The target was a RusA family crossover junction endodeoxyribonuclease from Bacteroidota.

Target sequence: MLTETIYGVIPSKSNSYTVGRVNGHPCIVKSNEMKRYERSFIKQCTIYKNRNISTPFRLIVDVYYPDSTHDLDNSLKGLLDNLQYCGAISNDNLCVEIVARRHYDRYEPRVQFCIEELNEQKQLFY

Starting antibody Fv, numbered sequentially along each chain: VH: QVQLVESGPGLVQPSQSLSITCTVSGFSLDYHSVHWVRQSPGKGLEWLGVINFEGGTEYNAAFISRLSITKDNSKSQVFFKMNSLQPNDTAVYYCDRMGYGPTKESYWGQGTLVTVSA VL: DVLMTQSPLSLPVSLGDQASISCRSSQTVLDPDGVYFLEWYLQKPGQSPKLLIYKASNRAYGVPDRFSGSGSGTDFTLKISRVEAEDLGVYYCFQPLHEPLTFGGGTKLEIK

Modelled complex:
């Protein structure tokens, strides 16, 4: 499987949304941090962009954080959302397994991942 | 094809400022940090500081009062400025990228010699 | 600051010999995930330093398998199983974990 690398610090779930106003009313919107990350993700993603994976899949991911204050599981939702936004997967509910590991890299924080479509034998058990 | 090239003045008078430009190619400053290191006979290799991919800087405390690192991502350039040079600042100055791509590689410029006249 | 101490300062060898270079750090270079942030560089005359080993024991891309790194705690070793002429130069250890990042003083590998 080919490995995609996306540089930058993936936002935590809690940092992905904030309270804003639409037409003068309070509502939940994407944070500026998440918007910047999304733009960067789409620009950097080349291997899996627009693959429209529509079968059950396994996600294998290494997340490199700049310090130990980051929570691995909060990054996984953001990764799946970006995979859907860039057209790599048709829907995140097709993700049947995630194998994830945290790493430390102060100077080049990043996410490295590959997407493994389930083979025909495994698909038969669903 | 990753390359970093330092361009500096060669000779600097005592008490003057040093300006070095690091021009990079084969990668984007939007996504990678650039470090500065110097090498001198008296002190060997010394890490001076870093400008990270988001534009933040960290400096070696020994240099923080006289060192400034900035960049222009659109020009693929990193700018190193050090004030108040003295003869013991004579060294080869490097910019480098500590990369962790699919295989670990380290990319250093060729270095530029800066001599501070006695 | 983390002091990196190398020995020997000069290591004369004959081609084909095994060479061993030591590096000791004044503090642990172990990150919270149990990874040693310890690197080895070779600087040949007239060149910039080139990475040989990272994370104490991993060879960088294109580095021959006659180079091996080992160690734990604060004591690290670079070994060259059979020295070739292209291996001559100055070897530096380096820790990229604690700012300021610091280098060892160097070990010159030279022909007897």
């Amino acid at each position: 499987m080919l490995t995609e690398t996306i540089y930058g610090v993936i936002p935590s779930k809690s940092n992905s949304y904030t309270v804003g106003r639409v037409n003068g009313h309070p509502c939940i919107v994407k944070s500026n941090e998440m918007k910047r990350y999304e733009r960067s993700f789409i620009k950097q993603c080349t291997i899996y962009k627009n693959r429209n994976i529509s079968t059950p899949f396994r996600l294998i991911v290494d997340v490199y954080y700049p310090d130990s204050t980051h929570d691995l599981d909060n990054s996984l939702k953001g990764l799946l959302d970006n995979l859907q936004y860039c057209g790599a997967i048709s829907n995140d509910n097709l993700c049947v397994e995630i194998v994830a590991r945290r790493h430390y890299d102060r100077y080049e924080p990043r996410v490295q991942f590959c997407i493994e479509e389930l083979n025909e034998q495994k698909q038969l058990f669903y | 094809q990753v390359q970093l090239v330092e361009s500096g003045p060669g000779l600097v008078q005592p008490s003057q400022s040093l300006s070095i430009t690091c021009t990079v190619s084969g990668f984007s400053l939007d996504y990678h940090s650039v470090h500065w290191v110097r090498q001198s006979p008296g002190k060997g290799l010394e890490w001076l500081g870093v400008i990270n991919f988001e534009g933040g800087t960290e400096y070696n405390a020994a240099f923080i009062s006289r060192l400034s690192i900035t960049k222009d991502n659109s020009k693929s350039q990193v700018f190193f400025k050090m004030n108040s040079l003295q003869p013991n600042d004579t060294a080869v100055y490097y910019c480098d990228r500590m990369g962790y791509g699919p295989t670990k590689e380290s990319y250093w410029g060729q270095g530029t010699l800066v001599t501070v006249s006695a | 600051d983390v002091l990196m101490t190398q020995s020997p300062l000069s290591l004369p060898v004959s081609l084909g010999d095994q060479a061993s270079i030591s590096c000791r750090s004044s503090q642990t270079v172990l990150d919270p995930d149990g990874v040693y942030f310890l690197e080895w560089y070779l600087q040949k005359p007239g060149q910039s330093p080139k990475l040989l080993i990272y994370k104490a024991s991993n060879r960088a891309y294109g580095v021959p398998d006659r180079f091996s790194g080992s160690g734990s705690g604060t004591d690290f070793t670079l070994k060259i199983s059979r020295v070739e002429a292209e291996d001559l130069g100055v070897y530096y250890c380096f820790q990229p974990l604690h700012e300021p990042l610091t280098f060892g003083g160097g070990t010159k590998l030279e022909i007897k």

All structures and binding outcomes described here were computed, and none was measured.

## Mutant 1

With heavy H32Y and H35F and light D31K and L97G, the predicted hold on the target loosened greatly. In the baseline, the starting design, heavy His32 lay against target Tyr7 and hydrogen-bonded to target Glu108, while heavy His35 met target Tyr107. Light Leu97 rested on target Tyr104, which light Asp31 only grazed. The mutant could not be placed reliably, so crowding by larger rings and loss of the leucine remained only possible causes.

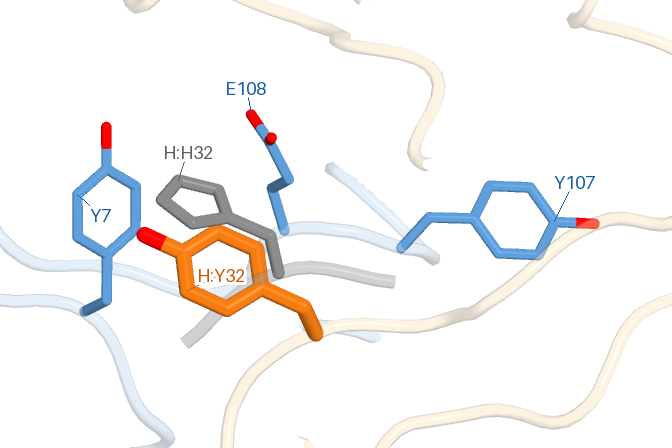
Heavy H32Y near target Tyr7, Tyr107 and Glu108, with the old side chain gray, the new one orange and target residues blue. Throughout, dashed lines are the polar contacts of just the one model drawn; the text goes by what most predictions agree on, which may be fewer bonds.

## Mutant 2

Heavy Y31L, G99R and Y100D with light L97P appeared detrimental to predicted binding. Heavy Leu31 kept the contact with target Tyr7 but not Gln44. In CDR-H3, Arg99 brought positive charge near target Arg110, a plausible source of repulsion. Heavy Asp100 hydrogen-bonded to target Tyr7, whereas the tyrosine had lain against target Arg110. Light Pro97 retained a backbone hydrogen bond to target Arg106 but no longer covered Tyr104.

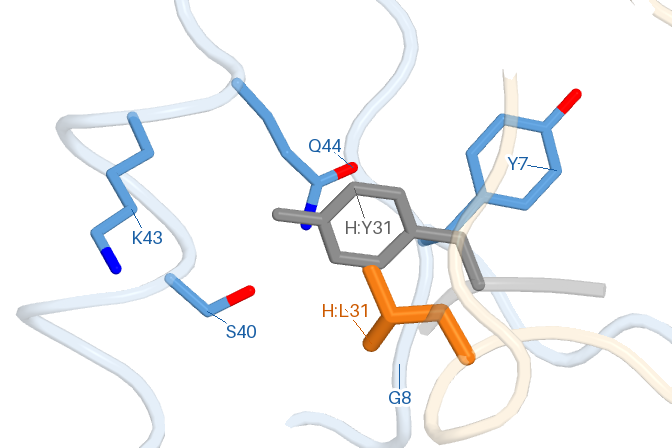
Heavy Y31L near target Tyr7, Ser40 and Gln44.

## Mutant 3

The complex bearing heavy Y31L and Y100W was predicted to be about as tight as the baseline, which was retained. Heavy Leu31 again lost target Gln44. Heavy Trp100 leaned on target Asp105 and formed backbone hydrogen bonds with it and target Arg110, and heavy Ser33 gained a backbone bond to target Tyr107. Either the leucine cost little or these gains offset it.

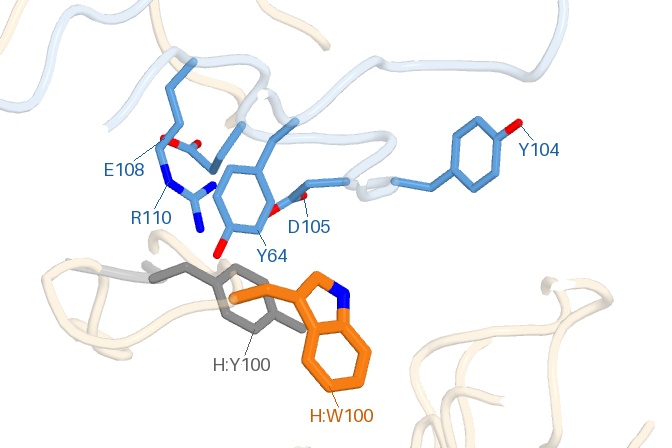
Heavy Y100W near target Asp105, Glu108 and Arg110.

## Mutant 4

With heavy Y100G and light E99W, computed binding went down sharply. The edits removed the ring lying on target Arg110 and a CDR-L3 carboxylate that had formed a salt bridge with target Arg106 and a hydrogen bond with Tyr107. Either loss, or the added bulk of tryptophan, could have mattered, but no dependable pose emerged.

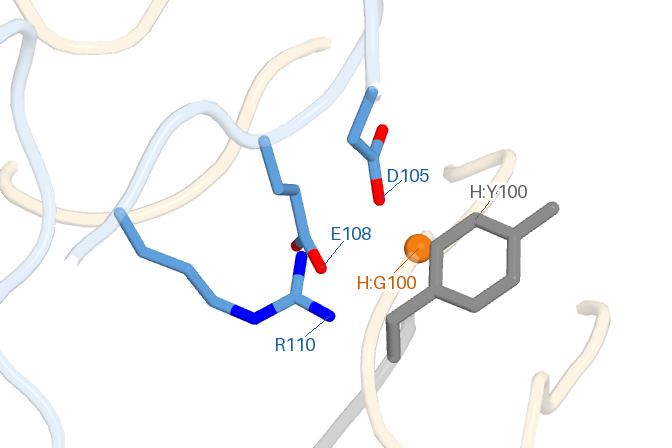
Heavy Y100G near target Asp105, Glu108 and Arg110.

## Mutant 5

Heavy D30A, Y31Q, S33R and Y100H were tested together, and predicted binding worsened greatly. Heavy Asp30 had made no lasting contact, but both tyrosines had. Heavy Ser33 had sat against target Tyr107 and hydrogen-bonded to its backbone, where a long arginine may not have fitted. The mutant's placement was too uncertain to confirm this.

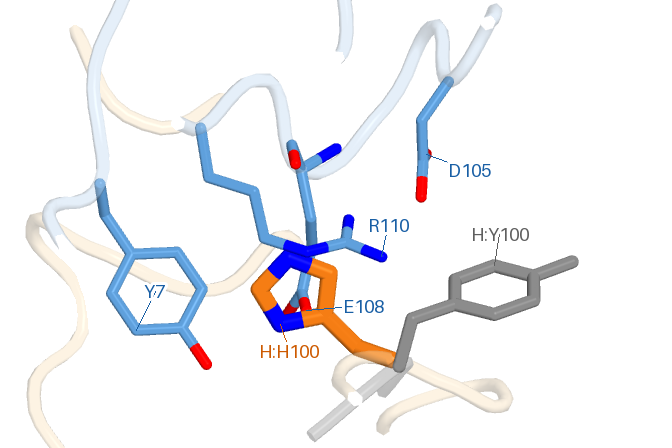
Heavy Y100H near target Asp105, Glu108 and Arg110, with the mutant superposed on the earlier design's pose.

## Mutant 6

Against the target, the heavy F53Y and Y100S mutant was predicted to perform better than the baseline, and replaced it. In CDR-H2, Tyr53 kept the contact with target Pro109 and also reached Val9. Heavy Ser100 exchanged ring packing on target Arg110 for a backbone hydrogen bond to that residue and a hydrogen bond to target Asp105. A small hydroxyl side chain plausibly suited this charged patch, although neither edit was tested alone.

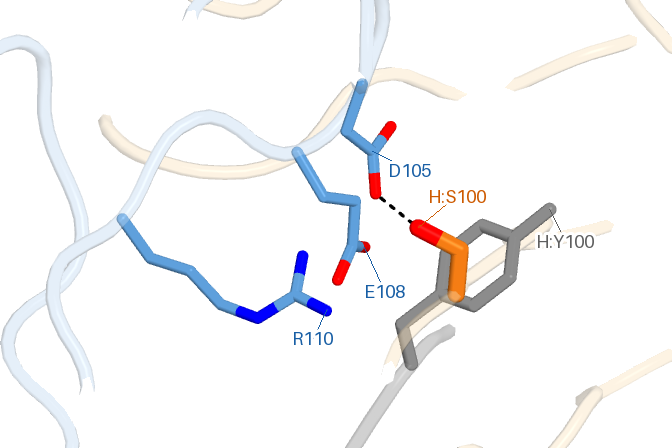
Heavy Y100S near target Asp105, Glu108 and Arg110.

## Mutant 7

With heavy Y53F and light D33S, the modelled hold on the target loosened. The restored heavy Phe53 touched target Pro109 but not Val9. In CDR-L1, Ser33 rested on target Tyr104, giving up the aspartate's salt bridge to target Arg102. Heavy Ser100 also lost its backbone bond to target Arg110, so several losses may have contributed.

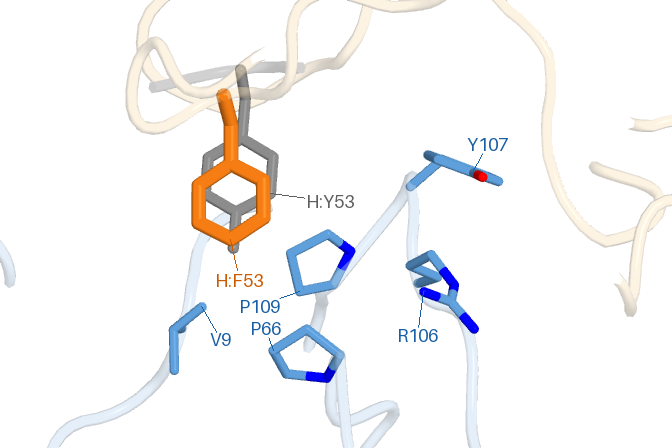
Heavy Y53F near target Val9, Tyr107 and Pro109.

## Mutant 8

Heavy S33V and Y53N appeared unfavorable for predicted binding. Heavy Val33 contacted target Tyr107 and Glu108 and made a backbone bond to the latter, but lacked the hydroxyl to bond with the Tyr107 backbone. Heavy Asn53 left target Val9 and Pro109 uncovered, suggesting that this nonpolar patch preferred a ring. The bond from heavy Ser100 to target Arg110 disappeared again.

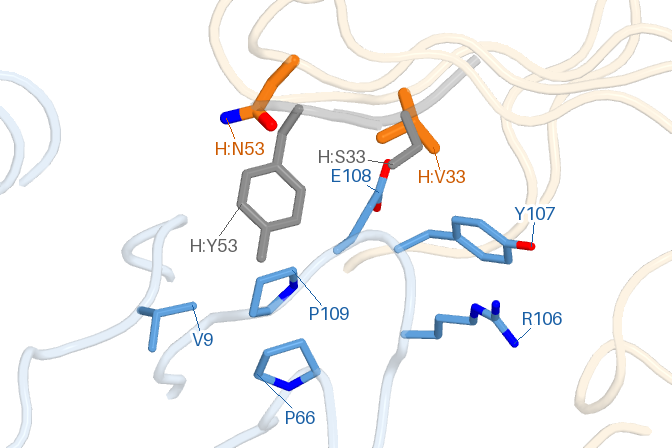
Heavy S33V and Y53N near target Val9, Tyr107, Glu108 and Pro109.

## Mutant 9

The complex bearing heavy H35Y and light D33N was predicted to be far looser than the baseline. Asparagine removed the charge paired with target Arg102, and tyrosine enlarged a residue adjoining target Tyr107. As in mutant 1, a larger ring at heavy position 35 coincided with an unresolved pose, hinting at limited room, though both mutants carried other edits.

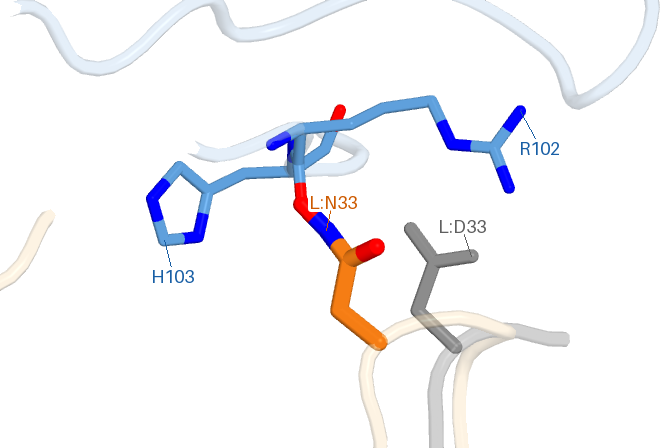
Light D33N near target Arg102 and His103.

## Mutant 10

With heavy S33T and light L97E, predicted binding went down. Heavy Thr33 preserved the serine's contacts with target Tyr107 and added a backbone bond to Glu108. Light Glu97 kept the leucine's backbone bond to target Arg106 without forming a salt bridge. The contacts did not explain the decline.

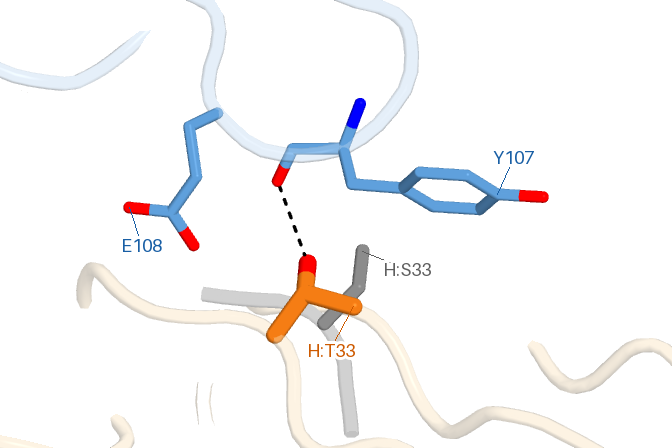
Heavy S33T near target Tyr107 and Glu108.

## Mutant 11

Heavy H35M was combined with light D33Q, and computed binding worsened. Heavy Met35 did not maintain the histidine's contact with target Tyr107. Light Gln33 lost the salt bridge and merely brushed target Arg102, His103 and Tyr104. New contacts from heavy Met98 to target Tyr107 and from the heavy Ser100 backbone to target Asp105 apparently did not compensate.

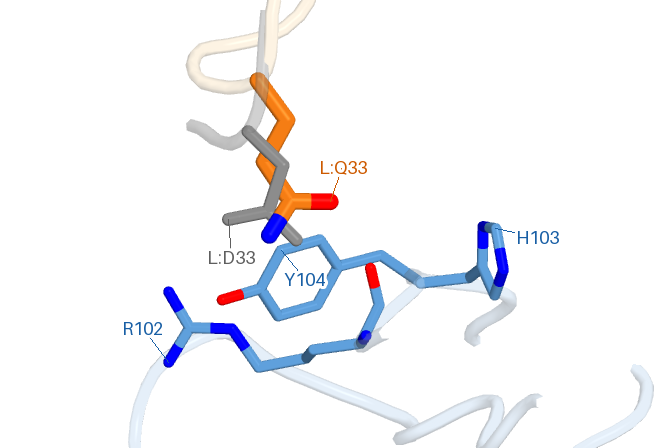
Light D33Q near target Arg102, His103 and Tyr104.

## Mutant 12

The mutant with heavy Y31F and light D33F was predicted to outperform the baseline, and both edits were carried forward. Heavy Phe31 stayed against target Tyr7 and Gln44 but shed the tyrosine's hydrogen bond to Ser40. Light Phe33 replaced the salt bridge with packing across target Ser68, Arg102, His103 and Tyr104. Heavy Ser100 lost its bond to target Asp105. The broad ring contact may have outweighed these polar losses, an advantage that serine, asparagine and glutamine at light position 33 could not offer.

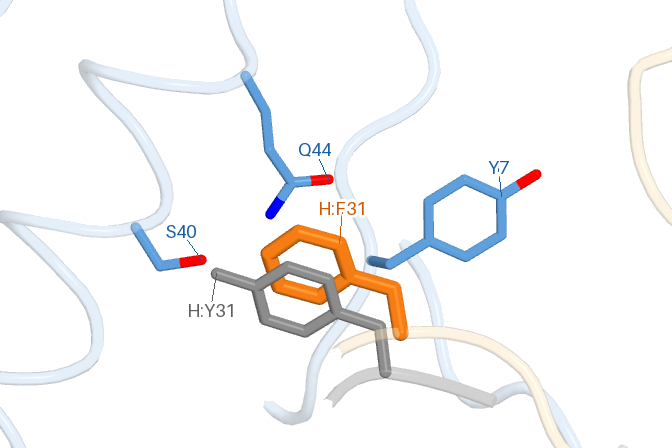
Heavy Y31F near target Tyr7, Ser40 and Gln44.

## Mutant 13

With heavy H32K and light D31F, the binder's predicted hold weakened. Heavy Lys32 still touched target Tyr7 and Glu108, but lost the hydrogen bond and formed no salt bridge. Light Phe31 added target Ser68 to its contact with Tyr104. However, light Pro32 lost both of those residues and light Phe33 lost target His103, suggesting that the extra ring displaced its neighbors.

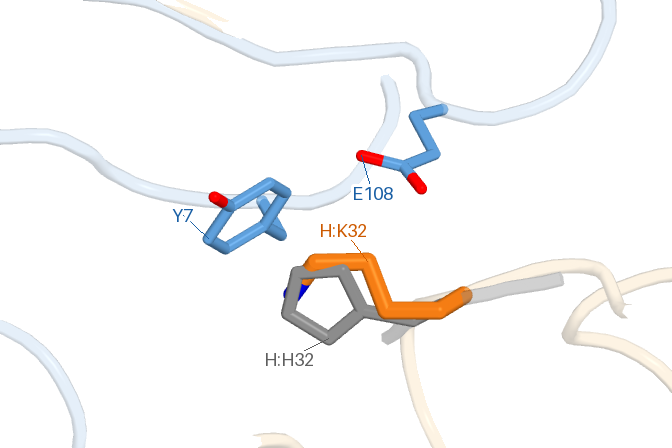
Heavy H32K near target Tyr7 and Glu108.

## Mutant 14

Heavy F31L, Y53R and G101S with light L97F appeared harmful to modelled binding. Heavy Leu31 kept target Gln44 but lost Tyr7, and heavy Arg53 left target Pro109, only skimming the area around Val9. Heavy Ser101 remained marginal, and light Phe97 met target Tyr104 as leucine had. Elsewhere, heavy Arg97 lost its salt bridge to target Glu108 and heavy Ser33 its packing on target Tyr107, so the damage probably spread beyond the edited sites.

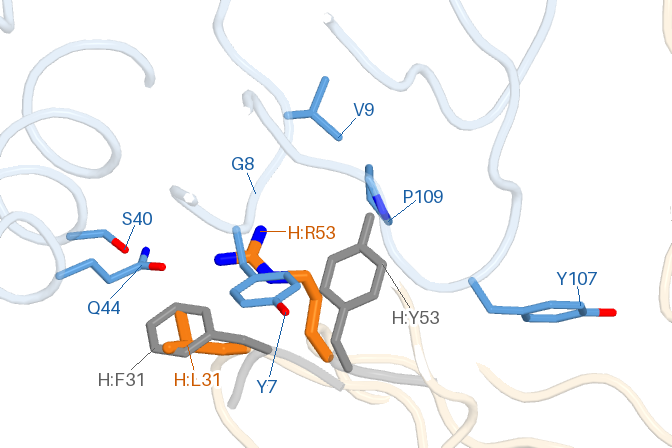
Heavy F31L and Y53R near target Tyr7, Val9, Gln44 and Pro109.

## Mutant 15

The complex bearing heavy R97Y and light F33S, F37I and L101I was predicted to be looser than the baseline. Heavy Tyr97 could not reproduce the salt bridge to target Glu108. Light Ser33 traded broad packing for a hydrogen bond to the target Arg102 backbone, and light Ile37 fell away from target Tyr104. Light Ile101 still met target Tyr107. The lost charge pair and rings were the likeliest causes.

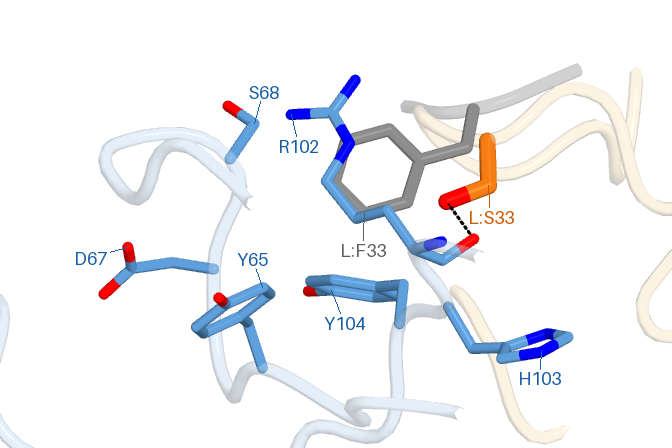
Light F33S near target Ser68, Arg102, His103 and Tyr104.

## Mutant 16

With heavy N52Y, G101D, T103D and S106A, predicted binding went up, and the mutant became the baseline. Heavy Tyr52 lay against target Arg106 and Tyr107, where asparagine had made no stable contact. Heavy Asp101 formed a backbone hydrogen bond with target Gln112, which glycine had only grazed. Heavy positions 103 and 106 remained without steady contacts. Target Arg106 switched its salt bridge from light Glu99 to heavy Glu54, and heavy Ser33 gained a backbone bond to target Tyr107. The added ring plausibly helped, but no edit was isolated.

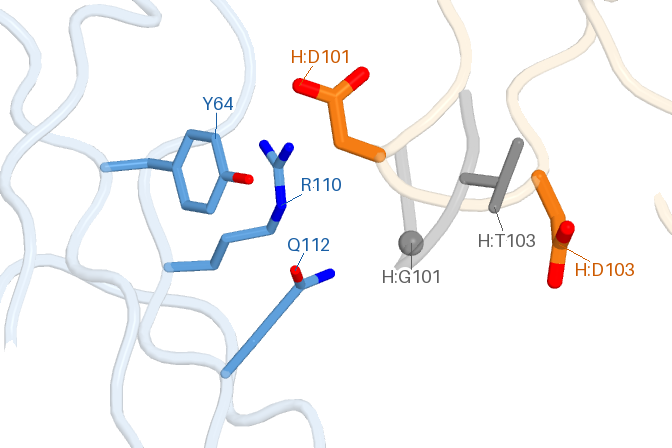
Heavy G101D and T103D near target Tyr64, Arg110 and Gln112.

## Final design and target preferences

Mutant 16 was the best design, with a confidently modelled interface and predicted binding far better than at the start. It carried heavy Y31F, N52Y, F53Y, Y100S, G101D, T103D and S106A, and light D33F.

Final sequence: VH: QVQLVESGPGLVQPSQSLSITCTVSGFSLDFHSVHWVRQSPGKGLEWLGVIYYEGGTEYNAAFISRLSITKDNSKSQVFFKMNSLQPNDTAVYYCDRMGSDPDKEAYWGQGTLVTVSA VL: DVLMTQSPLSLPVSLGDQASISCRSSQTVLDPFGVYFLEWYLQKPGQSPKLLIYKASNRAYGVPDRFSGSGSGTDFTLKISRVEAEDLGVYYCFQPLHEPLTFGGGTKLEIK

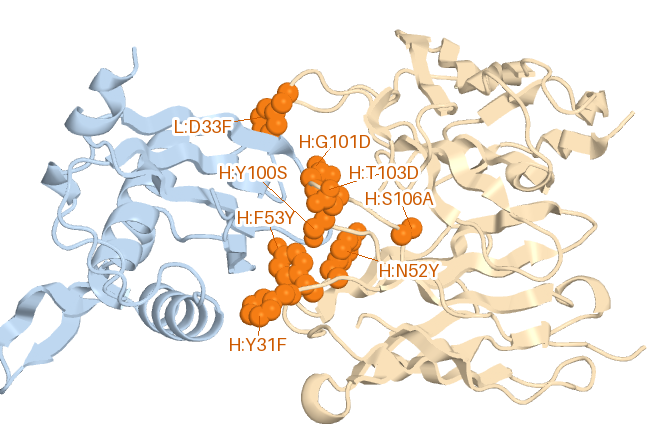
The final complex, with the target pale blue, the binder pale orange and side chains that differ from the start as orange spheres.

The predictions favored enclosing target Tyr107 with heavy Ser33, His35, Val50, Tyr52 and Tyr53 and light Glu99 and Leu101. Target Tyr104 was covered by light Asp31, Pro32, Phe33, Phe37 and Leu97. Aromatic rings were favored at light position 33 along target Arg102 to Tyr104, at heavy 31 against target Tyr7 and Gln44, and at heavy 53 against target Pro109. Around the charged residues, the preferred arrangement paired heavy Arg97 with target Glu108 and heavy Glu54 with target Arg106, with heavy His32 and a small, polar heavy Ser100 also beside Glu108.

The predictions disfavored replacing heavy Ser33 or His35, especially with bulky residues, as well as positive charge near target Arg110, neutral polar residues at light 33 and loss of the ring at heavy 53. Because every mutant combined edits, these preferences remained inferences.